Engineer: What surface of streptothricin acetyltransferase does this minibinder cover?

Analyst: It covers a short helix, the neighboring strands and the loops around them. The area is rich in aspartate and glutamate, with nonpolar side chains among them. All structures and outcomes here are computed rather than measured, so real binding may differ.

Engineer: Here is the target sequence: MTTTHGSTYEFRSARPGDAEAIEGLDGSFTTSTVFEVDVTGDGFALREVPADPPLVKVFPDDGGSDGEDGAEGEDADSRTFVAVGADGDLAGFAAVSYSAWNQRLTIEDIEVAPGHRGKGIGRVLMRHAADFARERGAGHLWLEVTNVNAPAIHAYRRMGFAFCGLDSALYQGTASEGEHALYMSMPCP

And here is the 90-residue starting binder: GRPKLDRDFFLRAAYVDVDGFSFEEVRREFNRAVALLRRALREHGGSRRFRILLRLIANAGAEAESRAELAERLRRLLAFASRVADSLSR

This is the structural model for those sequences.
């Protein structure tokens, strides 16, 4: 049992019975800023700018998973962690995978239910991911985040992640077309 | 062509009667169902959330230590497959 901001949560590995709750967890967000990406012939730069009116991103469930097979993440070296509230409801989850060839721990998805946000659950879930990374001997943790998800980017920066890459084409043809994929990483703590 | 994720696809999987199957035979059916669903998600562009959930269910099956446990994991996999098919058919 872990108490965060006056609430008590259980953090554990996911069980098969958690799958339906994870499936239905609402990852939608609202933001008053976004990170604009200025791409030039010599590189790119990021600027945080106002979103007016505020941007509402509804249940973004198809980013980064198109056609690439995901073969790097198909070995058995993955884990999903959940945060469960006192009433038994799913408060959040983090799904991670380890790639041995480059000692990378990928955060495949991390979400906190809207009613449970702002209570440090994401930080605790990330701590579980980091523990798994250390267990596997990872050198770094790595993630993808859309440039419009400024709240998540700020949370990752507070956890120690820094920008390490950009893919301006990743979301082409998806519901997130027009957005840029930002990559962030941190040394395994 | 490509297999269409629809009711007929999962009816073939749902007709597996495992009551008389050994643990090894249930595991073979479980692994076959996982492989078919992975291929379908790859070919039909299933969401990242679905890929994560399939991995969770597949890992739980790989960790099962009894026939009864594995049969329960197969039941959950087939229920999940039905939900995926419904989602992709829209």
């Amino acid at each position: 049992m872990t108490t965060t901001h006056g609430s008590t949560y259980e953090f554990r590995s996911a069980r098969p019975g958690d799958a339906e709750a994870i499936e239905g967890l609402d990852g939608s967000f609202t933001t008053s800023t976004v990170f604009e990406v200025d791409v030039t012939g010599d590189g790119f730069a990021l600027r945080e700018v106002p979103a007016d009116p505020p941007l509402v991103k509804v249940f973004p469930d198809d980013g980064g998973s198109d056609g690439e097979d995901g073969a790097e993440g198909e070995d058995a070296d993955s884990r999903t962690f959940v945060a469960v509230g006192a009433d038994g409801d799913l408060a959040g989850f983090a799904a991670v995978s380890y790639s041995a060839w480059n000692q990378r721990l990928t955060i495949e998805d991390i979400e906190v239910a809207p009613g449970h946000r702002g209570k440090g659950i994401g930080r605790v879930l990330m701590r579980h991911a980091a523990d798994f990374a250390r267990e596997r001997g990872a050198g770094h943790l790595w993630l993808e985040v859309t440039n419009v998800n400024a709240p998540a980017i700020h949370a990752y920066r507070r956890m120690g992640f820094a920008f390490c890459g950009l893919d301006s084409a990743l979301y082409q043809g998806t519901a997130s077309e027009g957005e840029h994929a930002l990559y962030m990483s941190m040394p395994c703590p | 062509g490509r297999p269409k994720l629809d009711r007929d696809f999962f009816l073939r999987a749902a007709y597996v009667d495992v009551d008389g199957f050994s643990f090894e035979e249930v595991r073979r059916e479980f692994n076959r169902a996982v492989a078919l669903l992975r291929r379908a998600l790859r070919e039909h562009g299933g969401s990242r959330r679905f890929r994560i959930l399939l991995r969770l269910i597949a890992n739980a099956g790989a960790e099962a230590e009894s026939r009864a446990e594995l049969a329960e994991r197969l039941r959950r996999l087939l229920a999940f497959a039905s939900r995926v098919a419904d989602s992709l058919s829209r």

With that as the working design, what does R55E do?

Analyst: It is predicted to be severely damaging. Arg55, in the binder's third helix, rests against target Ser78, while the glutamate variant has no reliable placement on the target. Reversing the charge probably brings repulsion from the acidic surroundings, even though Arg55 itself forms no salt bridge.

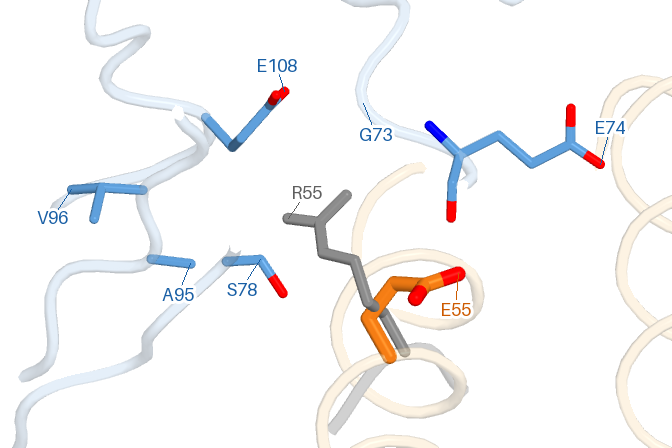
R55E near target Ser78 and Glu108, with the old side chain gray, the new one orange and target residues blue. Throughout, dashed lines are the polar contacts of just the one model drawn; the text goes by what most predictions agree on, which may be fewer bonds.

Engineer: What about R49A, in the same helix?

Analyst: That is computed to be highly unfavorable. Binder Arg49 hydrogen-bonds to the backbone of target Ile22 and Leu25, lies against Glu23 and Phe93, and forms a salt bridge with Asp109. Alanine has neither the reach nor the polar groups for this, which may be why no dependable complex emerges.

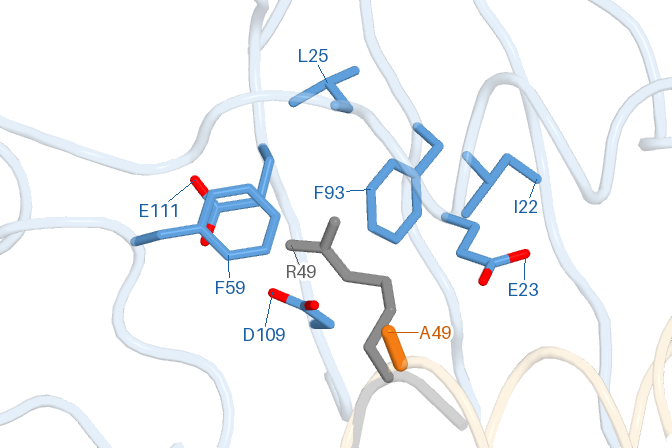
R49A overlaid on the working design's pose, with target Ile22, Leu25 and Asp109.

Engineer: And R49D?

Analyst: The mutation is predicted to be very damaging, and the binder's position becomes uncertain. Aspartate cannot donate arginine's hydrogen bonds to the target backbone, and it would bring a negative charge toward target Asp109.

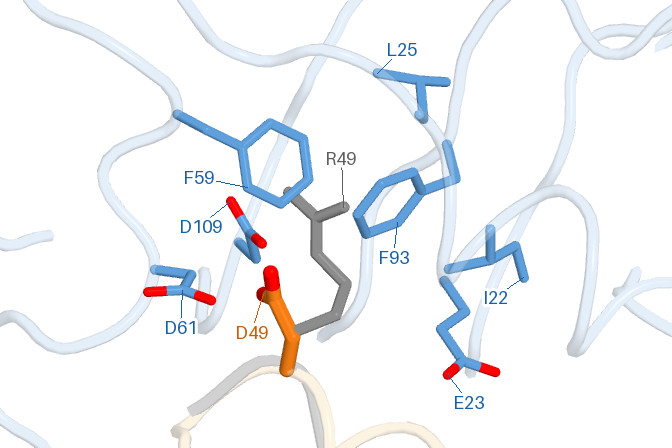
R49D superimposed on the working design's pose, with target Glu23, Asp61 and Asp109.

Engineer: How does L56K fare?

Analyst: It is computed to be strongly unfavorable. Binder Leu56, also in the third helix, sits against target Ala14 and Ala19. The lysine variant has no trustworthy pose, plausibly because burying a charge against these small nonpolar residues is costly.

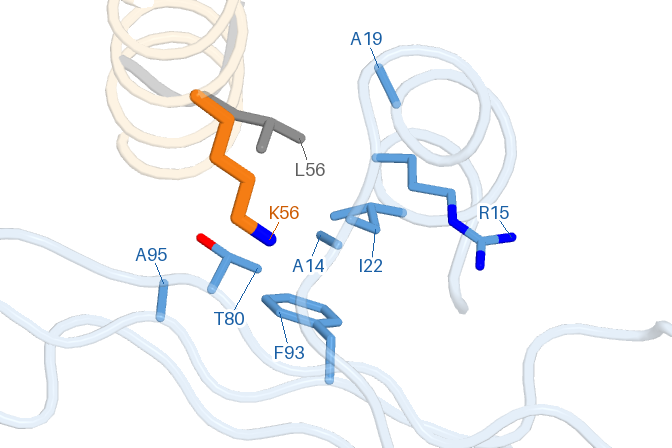
L56K overlaid on the working design's pose, with target Ala14, Ala19 and Phe93.

Engineer: What happens with R49E?

Analyst: A heavily damaging effect is predicted, with no settled arrangement of the pair. Glutamate reaches farther than aspartate, but it offers acceptors where the target's backbone carbonyls need donors, and it likely repels target Asp109.

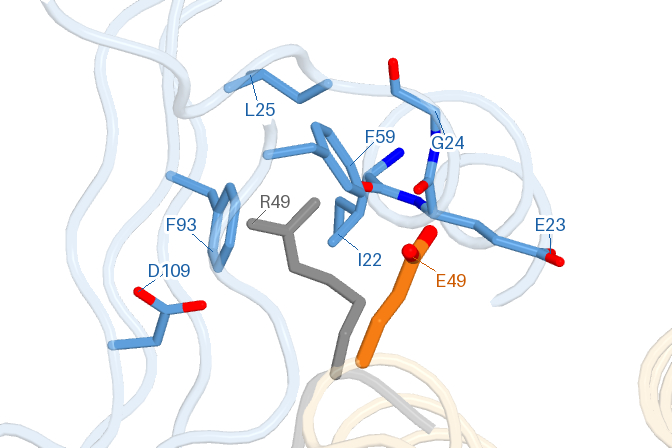
R49E placed on the working design's pose, with target Ile22, Leu25 and Asp109.

Engineer: And next door, R48Y?

Analyst: This variant is computed to be very unfavorable. In the binder's third helix, Arg48 touches target Ser65 and pairs with Glu144. Neutral tyrosine cannot keep that salt bridge, a possible reason why the variant has no convincing placement.

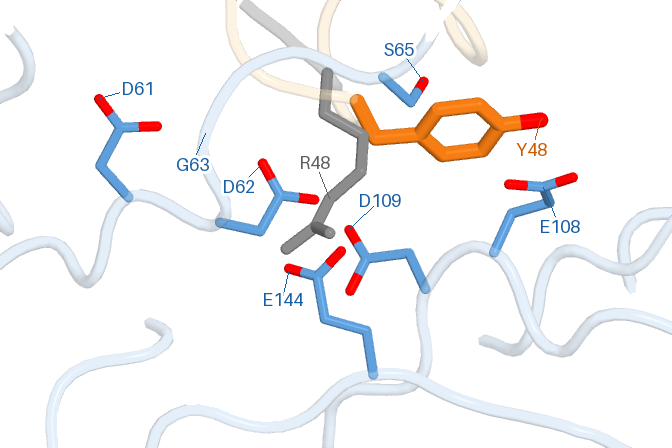
R48Y with target Asp61, Ser65 and Glu144.

Engineer: What does R49M give?

Analyst: It is predicted to be severely damaging, again without a reliable pose. Methionine is long and flexible and adds no negative charge, yet it cannot reproduce arginine's hydrogen bonds or its pairing with target Asp109. Together with the alanine and acidic variants, this suggests that position 49 depends on arginine's charged guanidinium tip.

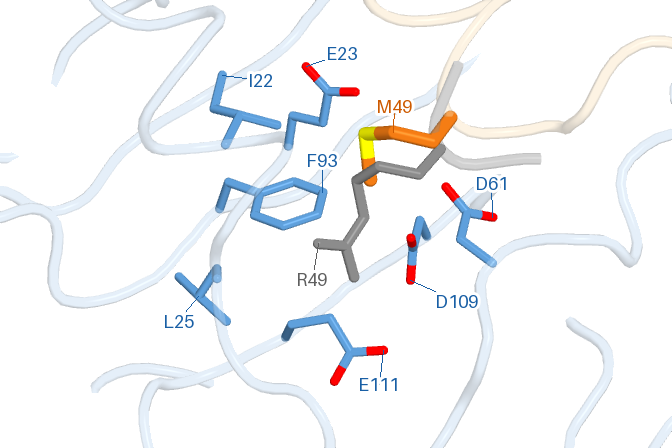
R49M with target Ile22, Phe93 and Asp109.

Engineer: How about L56R?

Analyst: The result is computed to be highly unfavorable. Leucine's contacts with target Ala14 and Ala19 give way to an ill-defined complex. As with lysine, the target's overall acidity apparently does not make a positive charge welcome on a locally nonpolar patch.

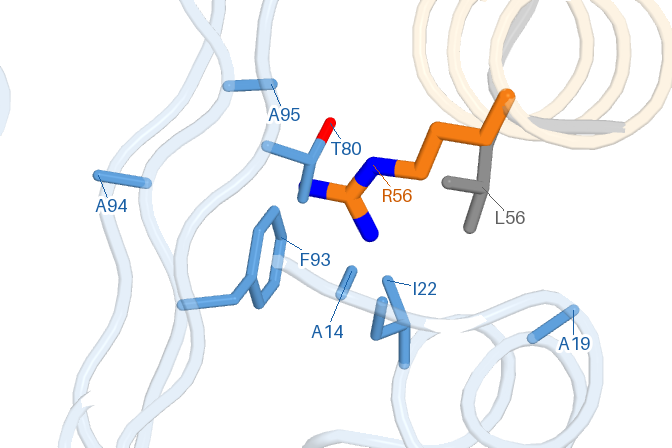
L56R overlaid on the working design's pose, with target Ala14, Ala19 and Thr80.

Engineer: And L56W?

Analyst: That is predicted to be strongly damaging, so the starting sequence remains the working design. No credible pose is found. Tryptophan is hydrophobic, but its rings may be too bulky for leucine's place beside target Ala14 and Ala19.

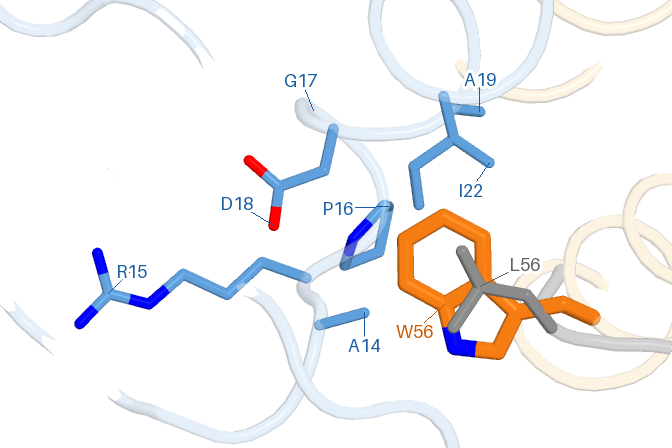
L56W with target Ala14, Pro16 and Ala19.

Engineer: What does L53V do?

Analyst: It is predicted to be advantageous and joins the working design. Leu53, in the binder's third helix, contacts target Ala19, Ile22 and Glu23, and valine keeps Ile22 and Glu23. Elsewhere, binder Phe80 comes against target Glu23, while binder Asn59 loses its hydrogen bond to target Ser78. The shorter side chain may let the helices settle differently, though the contacts alone do not explain the gain.

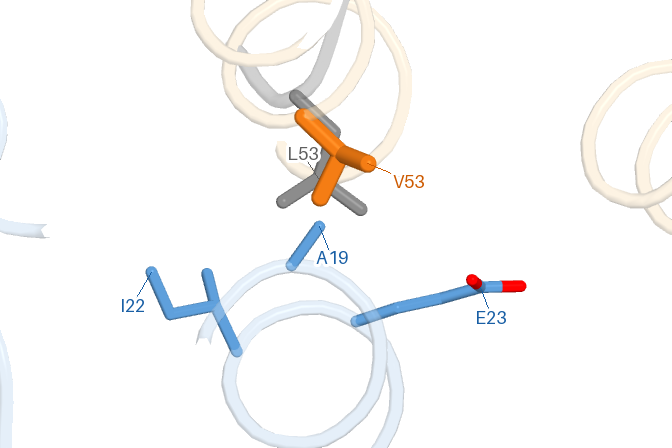
L53V with target Ala19, Ile22 and Glu23.

Engineer: What about R38Y, in the binder's second helix?

Analyst: It is predicted to be tolerated, with essentially no change, and is not carried forward. Arginine and tyrosine both merely graze target Glu74, so neither appears to contribute much in this pose.

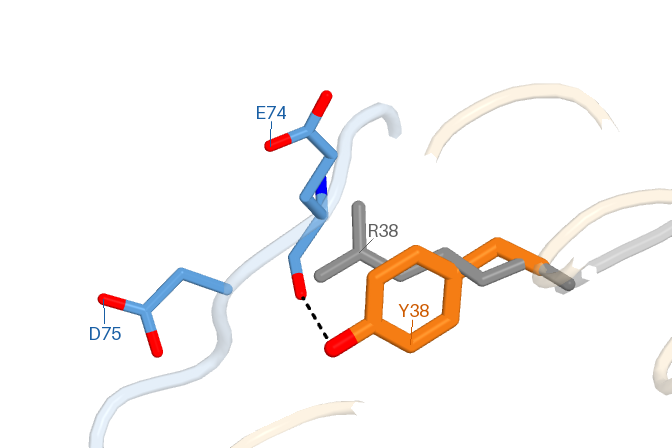
R38Y with target Glu74 and Asp75.

Engineer: And R76V, in the fourth helix?

Analyst: This is computed to be highly favorable, and the working design takes it on alongside L53V. Binder Arg76 touches target Pro16 in the starting complex but has no consistent contact once L53V is present. Valine nestles against Pro16, and the hydrogen bond from binder Asn59 to target Ser78 returns. A compact nonpolar side chain plausibly suits the proline ring better than a long, mobile, charged one.

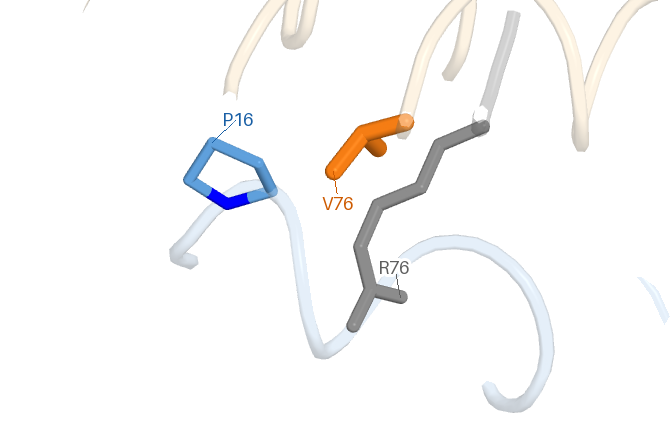
R76V with target Pro16.

Engineer: How does R38Y fare on this background?

Analyst: Here it is computed to be unfavorable, so Arg38 stays. Arginine brushes target Glu72, Gly73 and Glu74, whereas tyrosine lies against Glu72, and binder Ile52 gains contact with target Glu108. The added packing does not account for the decline. Losing a positive charge near this acidic loop may matter more in the current pose than in the earlier one.

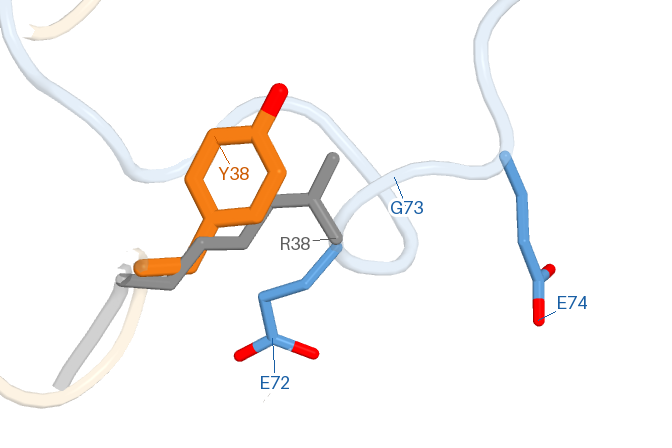
R38Y with target Glu72, Gly73 and Glu74.

Engineer: What is the effect of R73H?

Analyst: The mutation is predicted to be advantageous and is kept. In the binder's fourth helix, both arginine and histidine contact target Pro16, but with histidine, binder Ile57 reaches that proline too. The shorter, flat side chain may allow a snugger enclosure of the ring.

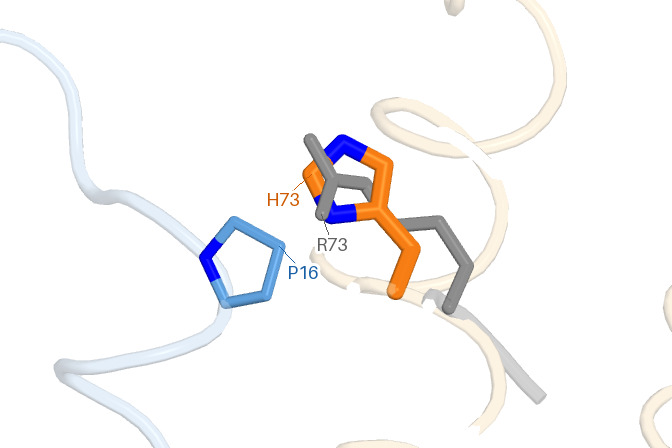
R73H with target Pro16.

Engineer: And R83N, farther along that helix?

Analyst: It is computed to be very unfavorable. Binder Arg83 lies along target Glu20 and forms salt bridges with Glu20 and Glu23. Asparagine makes only a hydrogen bond to Glu23, which suggests that a short neutral amide cannot replace arginine's reach and charge.

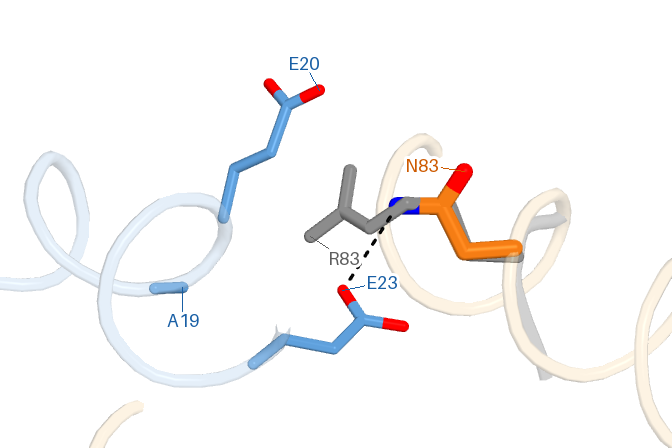
R83N with target Ala19, Glu20 and Glu23.

Engineer: What does L56R do in the current working design?

Analyst: It is predicted to be severely damaging here as well. Leucine now lies against target Ala14, Arg15 and Pro16, while arginine contacts Thr80 instead. Binder Ile57 and Ala60 lose touch with target Pro16, and binder Arg49 loses a hydrogen bond to the backbone of target Glu23. A poor fit at this position seems to disturb the wider interface.

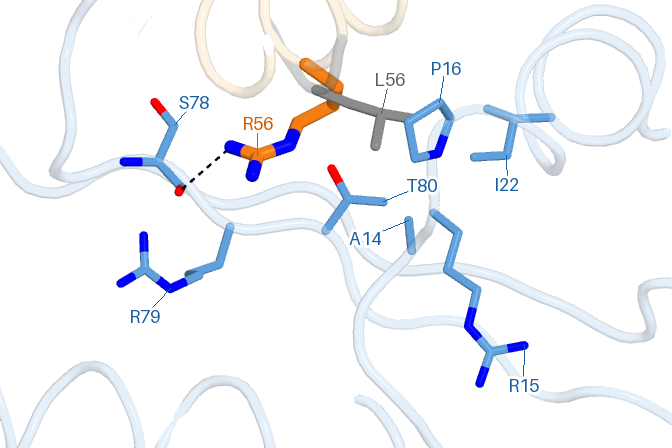
L56R with target Ala14, Arg15, Pro16 and Thr80.

Engineer: How about R51Q?

Analyst: That variant is computed to be unfavorable and is set aside. Arg51, in the binder's third helix, forms a salt bridge with target Asp66, whereas glutamine only skims Ser65. Binder Leu56 also loses contact with target Ala14 and Arg15, so the charge pair may help hold the helix in position.

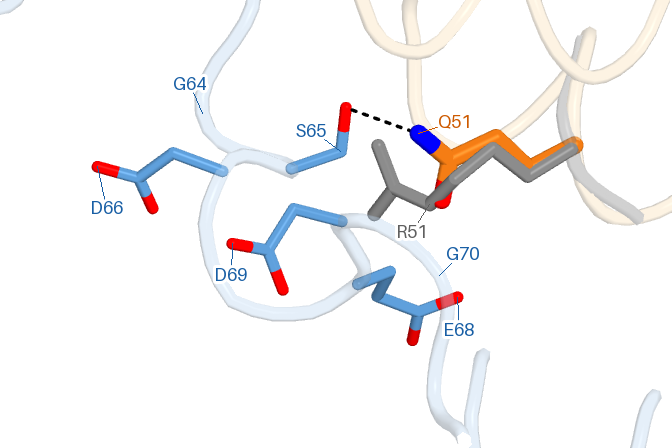
R51Q with target Ser65 and Asp66.

Engineer: Which design comes out best overall?

Analyst: The one carrying L53V, R76V and R73H. It is computed to be far more favorable than the start, and its interface is predicted with confidence.

Its sequence is: GRPKLDRDFFLRAAYVDVDGFSFEEVRREFNRAVALLRRALREHGGSRRFRIVLRLIANAGAEAESRAELAEHLRVLLAFASRVADSLSR

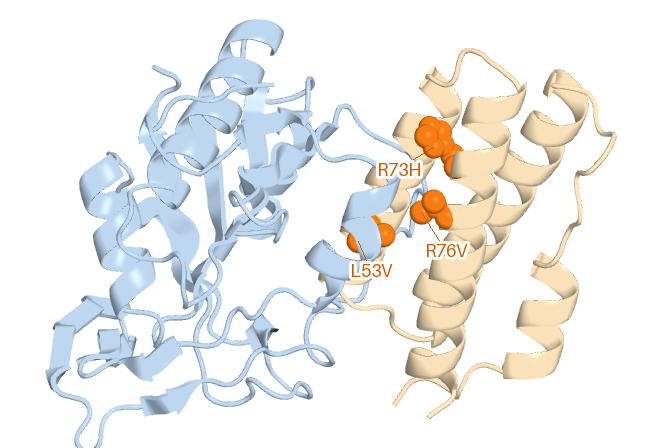
The whole final complex, with the target pale blue, the binder pale orange and the side chains that differ from the start as orange spheres.

Engineer: So what does this target want from a binder?

Analyst: The predictions favor arginines facing the acidic residues, around a closely fitted nonpolar center. Binder Arg49 links the target backbone at Ile22, Glu23 and Leu25 with Asp109. Binder Arg48 pairs with target Glu144, Arg83 with Glu20 and Glu23, and Arg51 with Asp66. Binder Arg38 pairs with target Asp75 in the final model, though its value seems to depend on the background.

In the center, they favor leucine at binder position 56 and valine at 53, with valine at 76 and histidine at 73 joining Ile57 and Ala60 around target Pro16. They argue against removing the salt-bridging arginines, placing acids at 49 or 55, and putting a positive charge or a bulky ring at 56. Arginine is expected to serve best near the target's carboxylates and backbone carbonyls, and compact side chains against its proline.